Interviewer: What surface of the target does the binder cover?

Designer: A largely hydrophobic stretch of strands and loops, with polar edges, on a dUTPase-like domain-containing protein from Hirundo rustica rustica. The 72-residue minibinder lays two helices across it. All structures and outcomes here are computed predictions, not assay measurements.

Interviewer: The target sequence is: MEIYGDLLSRLAASTLGSAGVDVCTAESVVIDSDKIHKVPLDAFGPLGDGMSAFLMGRSSATIQGIMVHLGLIDADFSGQIHAMVSTPTPPLTIPKGTQIAQLVPFKSSVSRTEDRS

The starting binder is: MDEDDEDSEERAERIIEKYKRVYDEQFRYLRRLMRYLKEQGLIEDEEELEALYDYISRQLDEQYDGFVARYR

Each trial is compared with the parent sequence, the best so far. How does the binder fare with Tyr36Leu + Leu42Ala + Glu48Lys + Tyr71Lys?

Designer: Predicted affinity is essentially unchanged. Positions 36, 48 and 71 have little target contact to lose. Loop residue 42 keeps its hydrogen bond to target Ser109, which needs only backbone atoms.

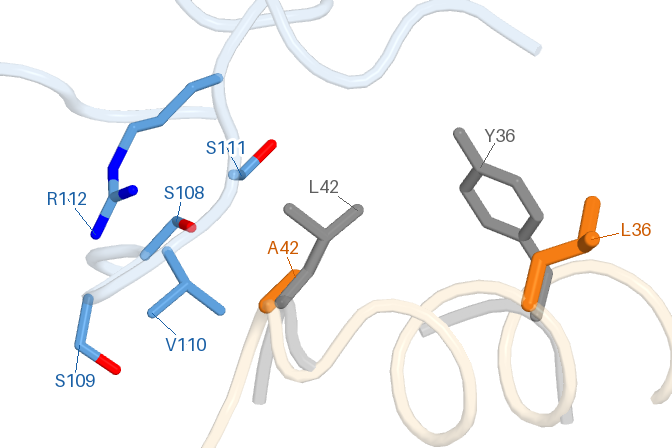
Leu42Ala and Tyr36Leu are shown with target Ser108 to Arg112, with old side chains gray, new ones orange and target residues blue. The close-ups each come from a single predicted structure, whose polar contacts are dashed; the description keeps to bonds found in a majority of the models.

Interviewer: What about Ile56Val + Gln59Asp + Gln63Leu, in the second helix?

Designer: They are predicted to weaken binding greatly. Val56 still meets target Phe54 and Met56, but Asp59 loses the hydrogen bond to target Gln102, and Leu63 cannot donate one to the Gly57 backbone. Losing these polar links together may be the cost.

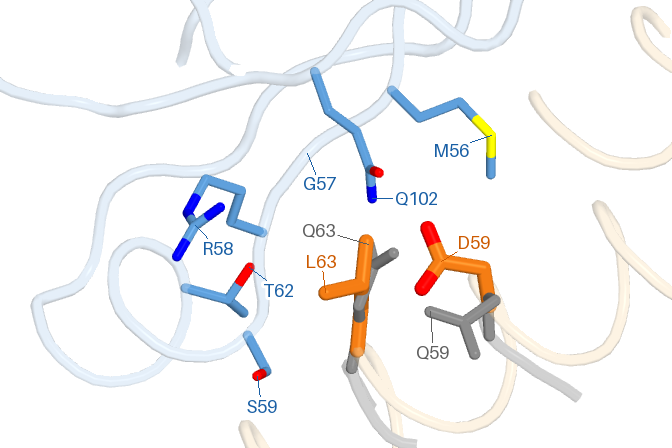
Gln63Leu and Gln59Asp are shown with target Met56, Gly57 and Gln102.

Interviewer: And Ile43Glu + Leu52Phe + Gly66Ala?

Designer: The variant ranks far worse. In the loop, Glu43 gives up isoleucine's contact with target Phe106, plausibly because a carboxylate suits an aromatic face poorly. Phe52 adds contact with target Phe54 and Ala66 stays peripheral, but neither is tested alone.

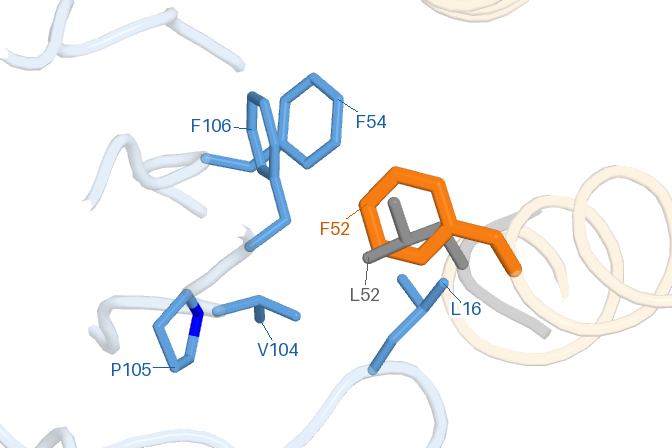
Leu52Phe is shown with target Phe54, Val104 and Phe106.

Interviewer: What comes of Tyr19Asp + Tyr55Phe + Tyr71Phe?

Designer: They are expected to reduce affinity. In the first helix, Asp19 still reaches target Met67 but loses Thr62, which the larger ring covers. Without a hydroxyl, Phe55 forms no hydrogen bonds to target Gly20 or Gln102. Position 71 remains marginal.

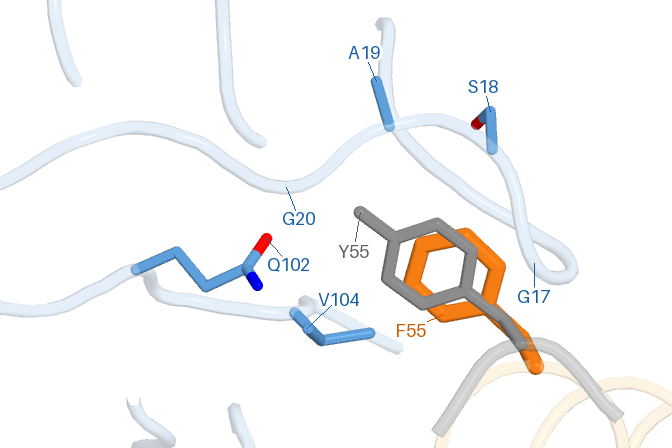
Tyr55Phe is shown with target Ala19, Gly20, Gln102 and Val104.

Interviewer: How about Tyr36Ala + Glu44Pro + Leu60Asp + Tyr71Gly?

Designer: These are predicted to destabilize the complex severely, and no reliable binding arrangement emerges. Of the replaced residues, only Leu60 sits firmly against the target, at Met56. Burying a charge there could be costly, though proline or glycine might also disturb the fold.

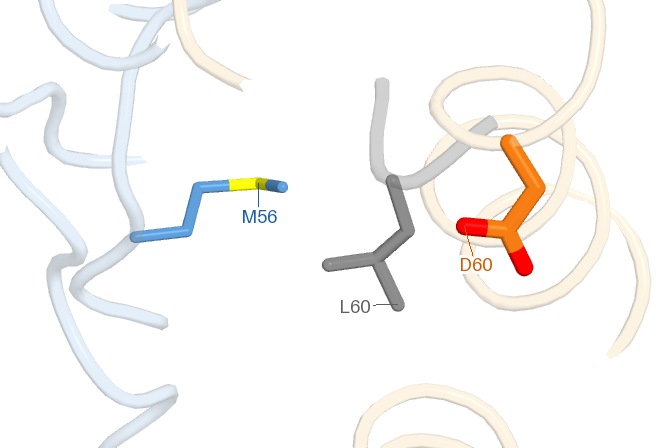
Leu60Asp is shown with target Met56, the variant overlaid on the parent's pose.

Interviewer: What happens with Val22Gly + Gln26Val + Leu60Met + Gln63Ala?

Designer: A large drop in affinity is expected. Gly22 only grazes target Met67 and His69, and Met60 leaves target Met56. Val26 and Ala63 cannot keep the glutamines' hydrogen bonds to the backbone of target Leu70 and Gly57. Both helices seem to lose grip.

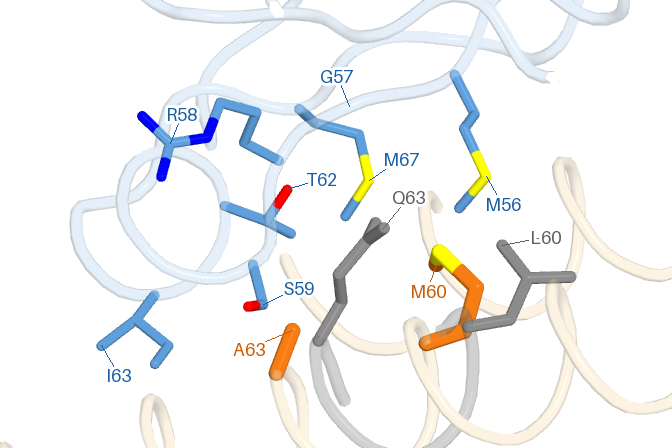
Gln63Ala and Leu60Met are shown with target Met56, Gly57, Thr62 and Met67.

Interviewer: And Lys18Asn + Leu33Trp + Phe67Glu?

Designer: This ranks much worse. Asn18 keeps target Pro88, and Trp33 keeps Phe54, Leu70 and Leu72. Glu67, however, loses the ring's contact with target Pro88, and binder Tyr55 loses its hydrogen bonds. The missing ring or tryptophan's bulk could be responsible.

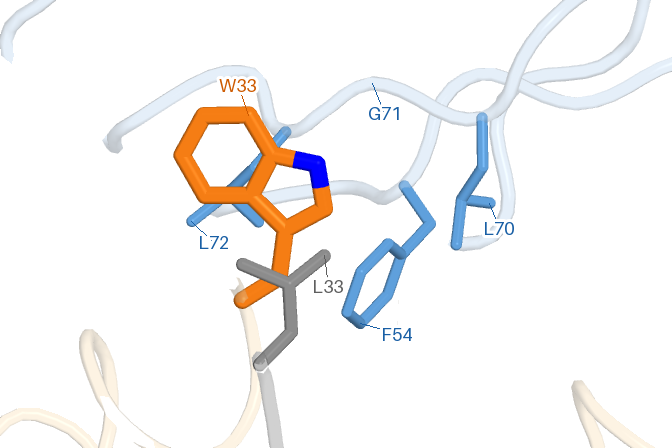
Leu33Trp is shown with target Phe54, Leu70, Gly71 and Leu72.

Interviewer: What do Tyr55Asp + Gln63His + Phe67Tyr + Arg70Lys do?

Designer: They are predicted to strengthen binding, and this becomes the parent sequence. His63 hydrogen-bonds to the backbone of target Ser59 instead of Gly57. Tyr67 adds target Ile63 to its contacts, while Lys70 retains the bond to that residue's backbone. Asp55 touches only target Gly17, so tyrosine's hydrogen bonds appear dispensable in this combination.

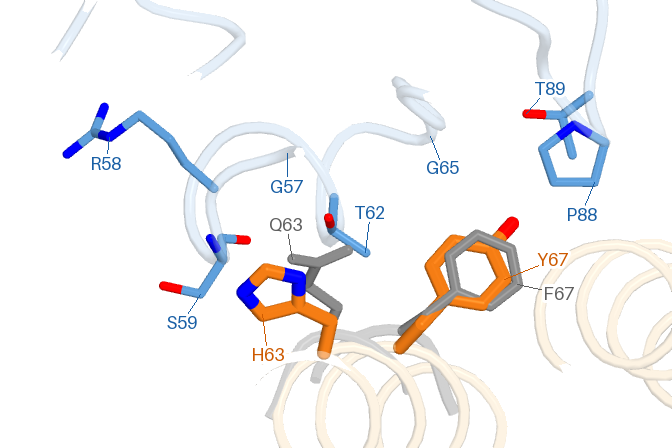
Gln63His and Phe67Tyr are shown with target Gly57, Ser59, Thr62 and Pro88.

Interviewer: From there, how does Leu42Gln + Glu48Lys + Gln59Tyr + Gly66Ala do?

Designer: It is predicted to weaken binding sharply. Gln42 gains a hydrogen bond to target Ser108, Lys48 leaves Leu16, and Ala66 remains peripheral. Tyr59 trades the bond to target Gln102 for one to the Gly57 backbone, and binder Leu60 loses target Met56, perhaps crowded out by the ring.

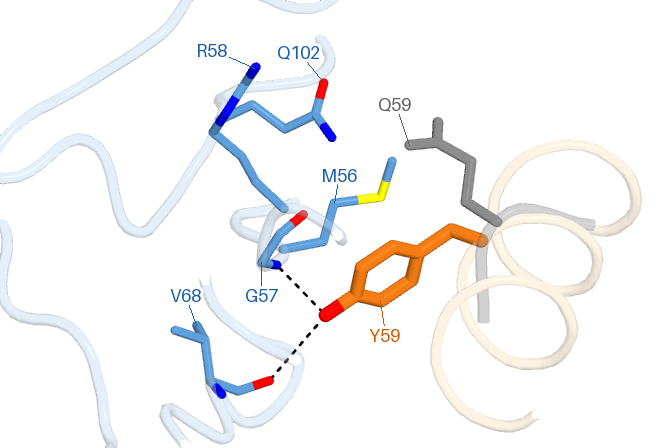
Gln59Tyr is shown with target Met56, Gly57 and Gln102.

Interviewer: What about Ile15Leu + Gln26Asp + Glu48Ser?

Designer: Expected affinity falls steeply. Leu15 keeps target Pro88 and Thr89, while Ser48 leaves Leu16. Asp26 still bonds to the backbone of target Leu70 but loses His69. A negative charge may fit poorly among backbone carbonyls there.

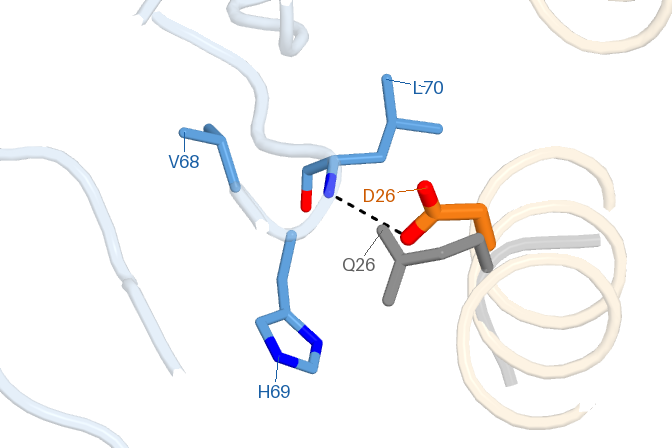
Gln26Asp is shown with target Val68, His69 and Leu70.

Interviewer: And Gln26Asn + Asp55Lys + His63Gln + Tyr67Phe?

Designer: The ranking hardly moves, so the parent sequence stays. Asn26 hydrogen-bonds to the backbone of target Val68 and Leu70, and Lys55 to that of Ser14 and Gly17. Gln63 returns to target Gly57, while Phe67 loses Ile63. Gains and losses may cancel.

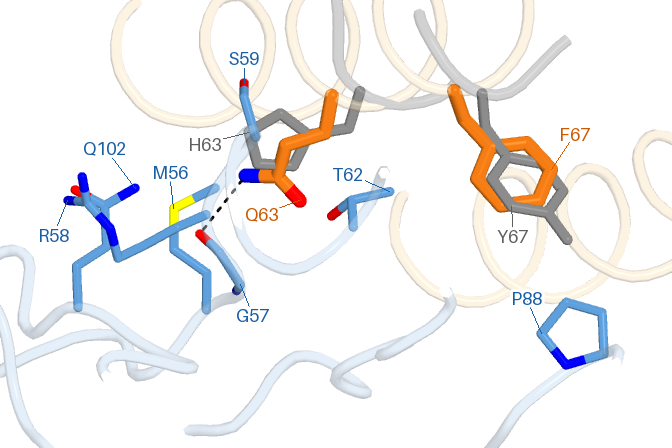
His63Gln and Tyr67Phe are shown with target Gly57, Ser59, Thr62 and Pro88.

Interviewer: What follows from Ile15Phe + Tyr19Ile + Leu42Ser + Ile43Glu?

Designer: The complex is predicted to be greatly destabilized. Phe15 loses target Pro88 and Ile19 loses Thr62, while the loop lets go of target Ser109 and Phe106. Both ends of the interface appear to loosen.

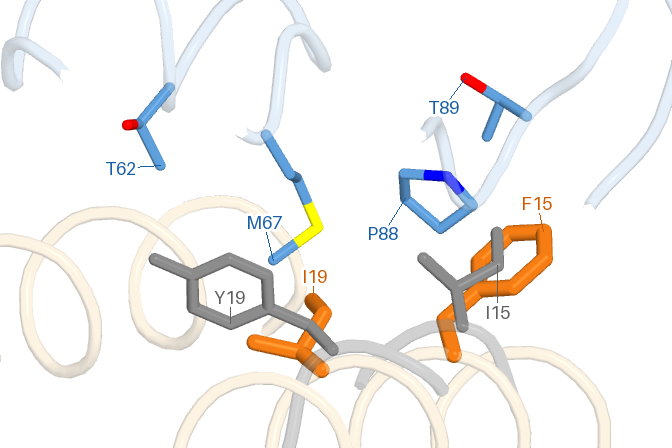
Ile15Phe and Tyr19Ile are shown with target Thr62, Met67, Pro88 and Thr89.

Interviewer: How about Asp55His + Gln59Tyr + His63Gln?

Designer: It ranks far worse. His55 only brushes the target, and Gln63 is left with a hydrogen bond to target Thr62. Tyr59 again bonds to target Gly57 instead of Gln102, and binder Leu60 again loses target Met56. The repetition suggests that this ring is too bulky.

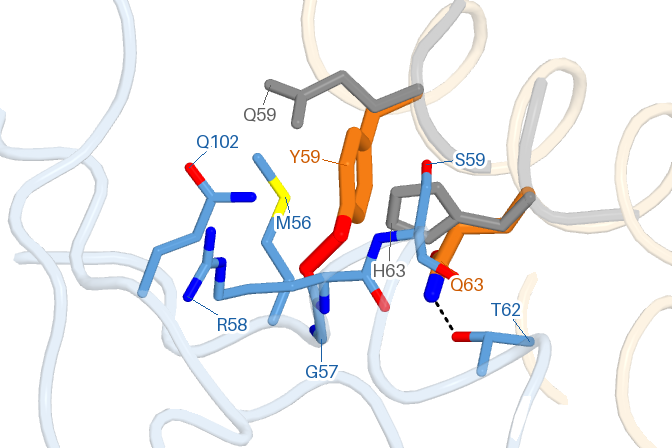
His63Gln and Gln59Tyr are shown with target Met56, Gly57, Thr62 and Gln102.

Interviewer: And Tyr19Phe + Leu30His + Glu48Asp + His63Gly?

Designer: Binding is predicted to weaken drastically, with the binder's placement too uncertain to read contacts. Plausibly, Gly63 removes a side chain spanning target Gly57 to Thr62, and His30 brings a polar ring to hydrophobic target Leu70.

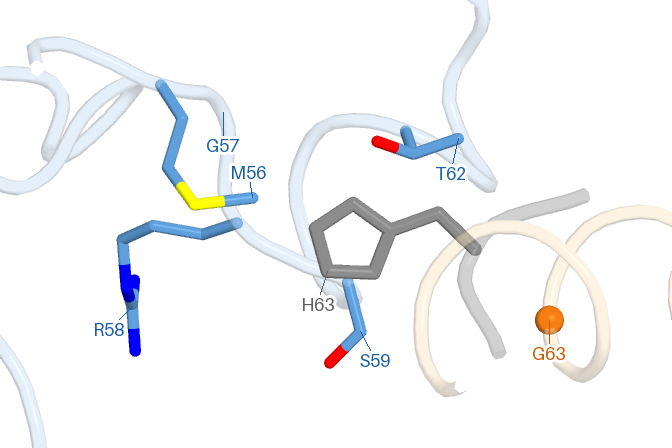
His63Gly is shown with target Gly57, Arg58, Ser59 and Thr62, the variant overlaid on the parent's pose.

Interviewer: What about Gln26Asn + Tyr29Thr + Tyr36Arg, in the first helix?

Designer: They are expected to enhance affinity, and all carry into the new parent sequence. Arg36 exchanges contact with target Leu72 for a salt bridge to Asp74. Asn26 gives up the hydrogen bond to target His69 but bonds to the backbone of Val68 as well as Leu70. The smaller Thr29 still reaches target Leu70. The salt bridge may help, though no trial isolates it.

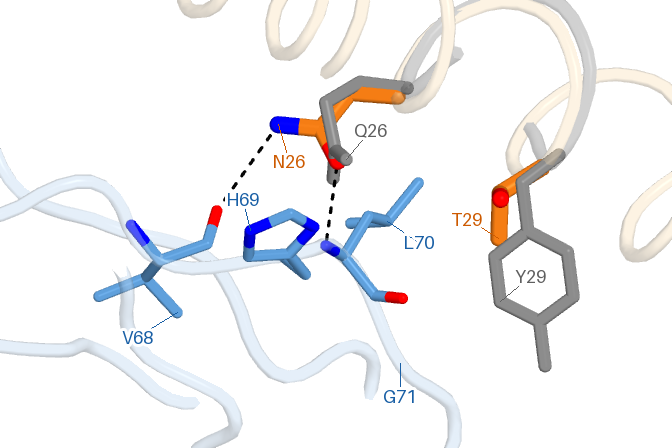
Gln26Asn and Tyr29Thr are shown with target Val68, His69, Leu70 and Gly71.

Interviewer: How does Ile15Val + Tyr19Ile + Leu60Trp compare?

Designer: It ranks worse. Val15 keeps its contacts, and Trp60 reaches target Leu70 as well as Met56. Ile19, though, shifts from target Thr62 and Met67 to Pro88, and binder Leu37 loses target Phe54, which may outweigh the gains.

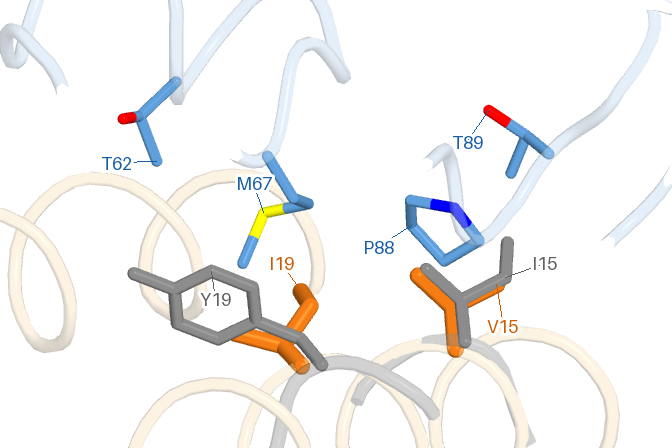
Ile15Val and Tyr19Ile are shown with target Thr62, Met67, Pro88 and Thr89.

Interviewer: And Leu33Thr + Gln59Glu + Tyr67Phe?

Designer: No real difference in affinity is predicted, and the parent sequence stands. Thr33 keeps target Phe54 and Leu72, and Phe67 keeps Thr62 and Pro88 while losing Ile63 and Met67. Glu59 stays against target Met56 without bonding to Gln102, so that bond alone probably cannot explain the earlier setbacks.

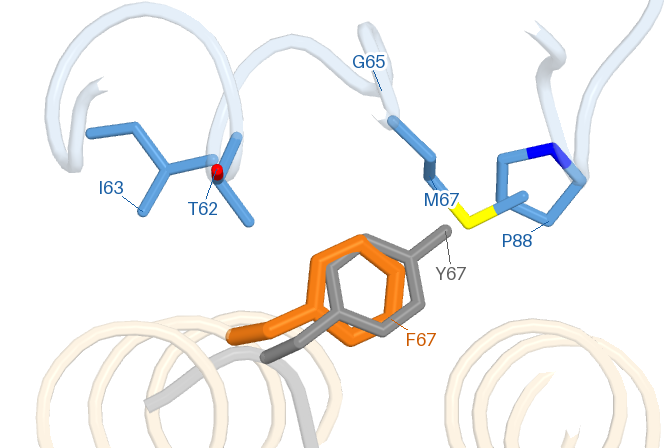
Tyr67Phe is shown with target Thr62, Ile63, Met67 and Pro88.

Interviewer: Which design comes out best?

Designer: The one carrying Gln26Asn + Tyr29Thr + Tyr36Arg + Tyr55Asp + Gln63His + Phe67Tyr + Arg70Lys. It ranks far better than the start, with a confidently modelled interface.

Its sequence is: MDEDDEDSEERAERIIEKYKRVYDENFRTLRRLMRRLKEQGLIEDEEELEALYDDISRQLDEHYDGYVAKYR

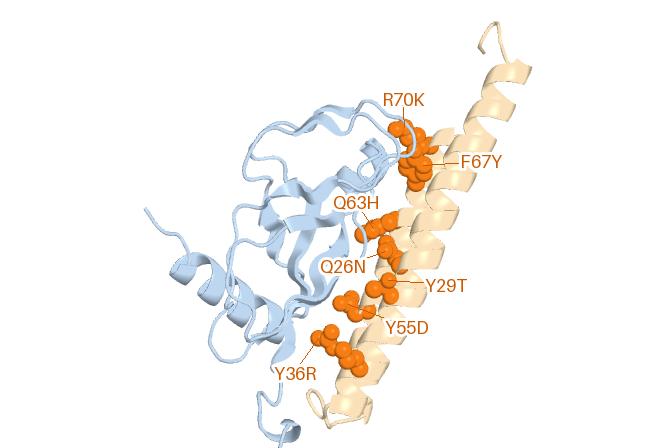
The final complex is shown with the target pale blue, the binder pale orange and the changed side chains as orange spheres.

Interviewer: What does this target want from a binder?

Designer: The predictions favor a hydrophobic core, with binder Leu30, Met34, Leu37, Ile43, Leu52, Ile56 and Leu60 covering target Phe54, Met56, Leu70 and Phe106. At one end, they favor Tyr19 and an aromatic residue at 67 over target Thr62, Met67 and Pro88.

They also favor polar side chains that bond to exposed target backbone: asparagine or glutamine at binder position 26, and histidine or glutamine at 63. Arg36 supplies a charge opposite target Asp74. Position 59 suits glutamine or glutamate, while 55 tolerates varied residues.

Since changes come in groups, the warnings are inferences. The predictions argue against acidic residues at binder positions 19, 26, 43, 60 and 67, tyrosine at 59, isoleucine at 19, and stripping the hydrogen-bonding side chain from 63.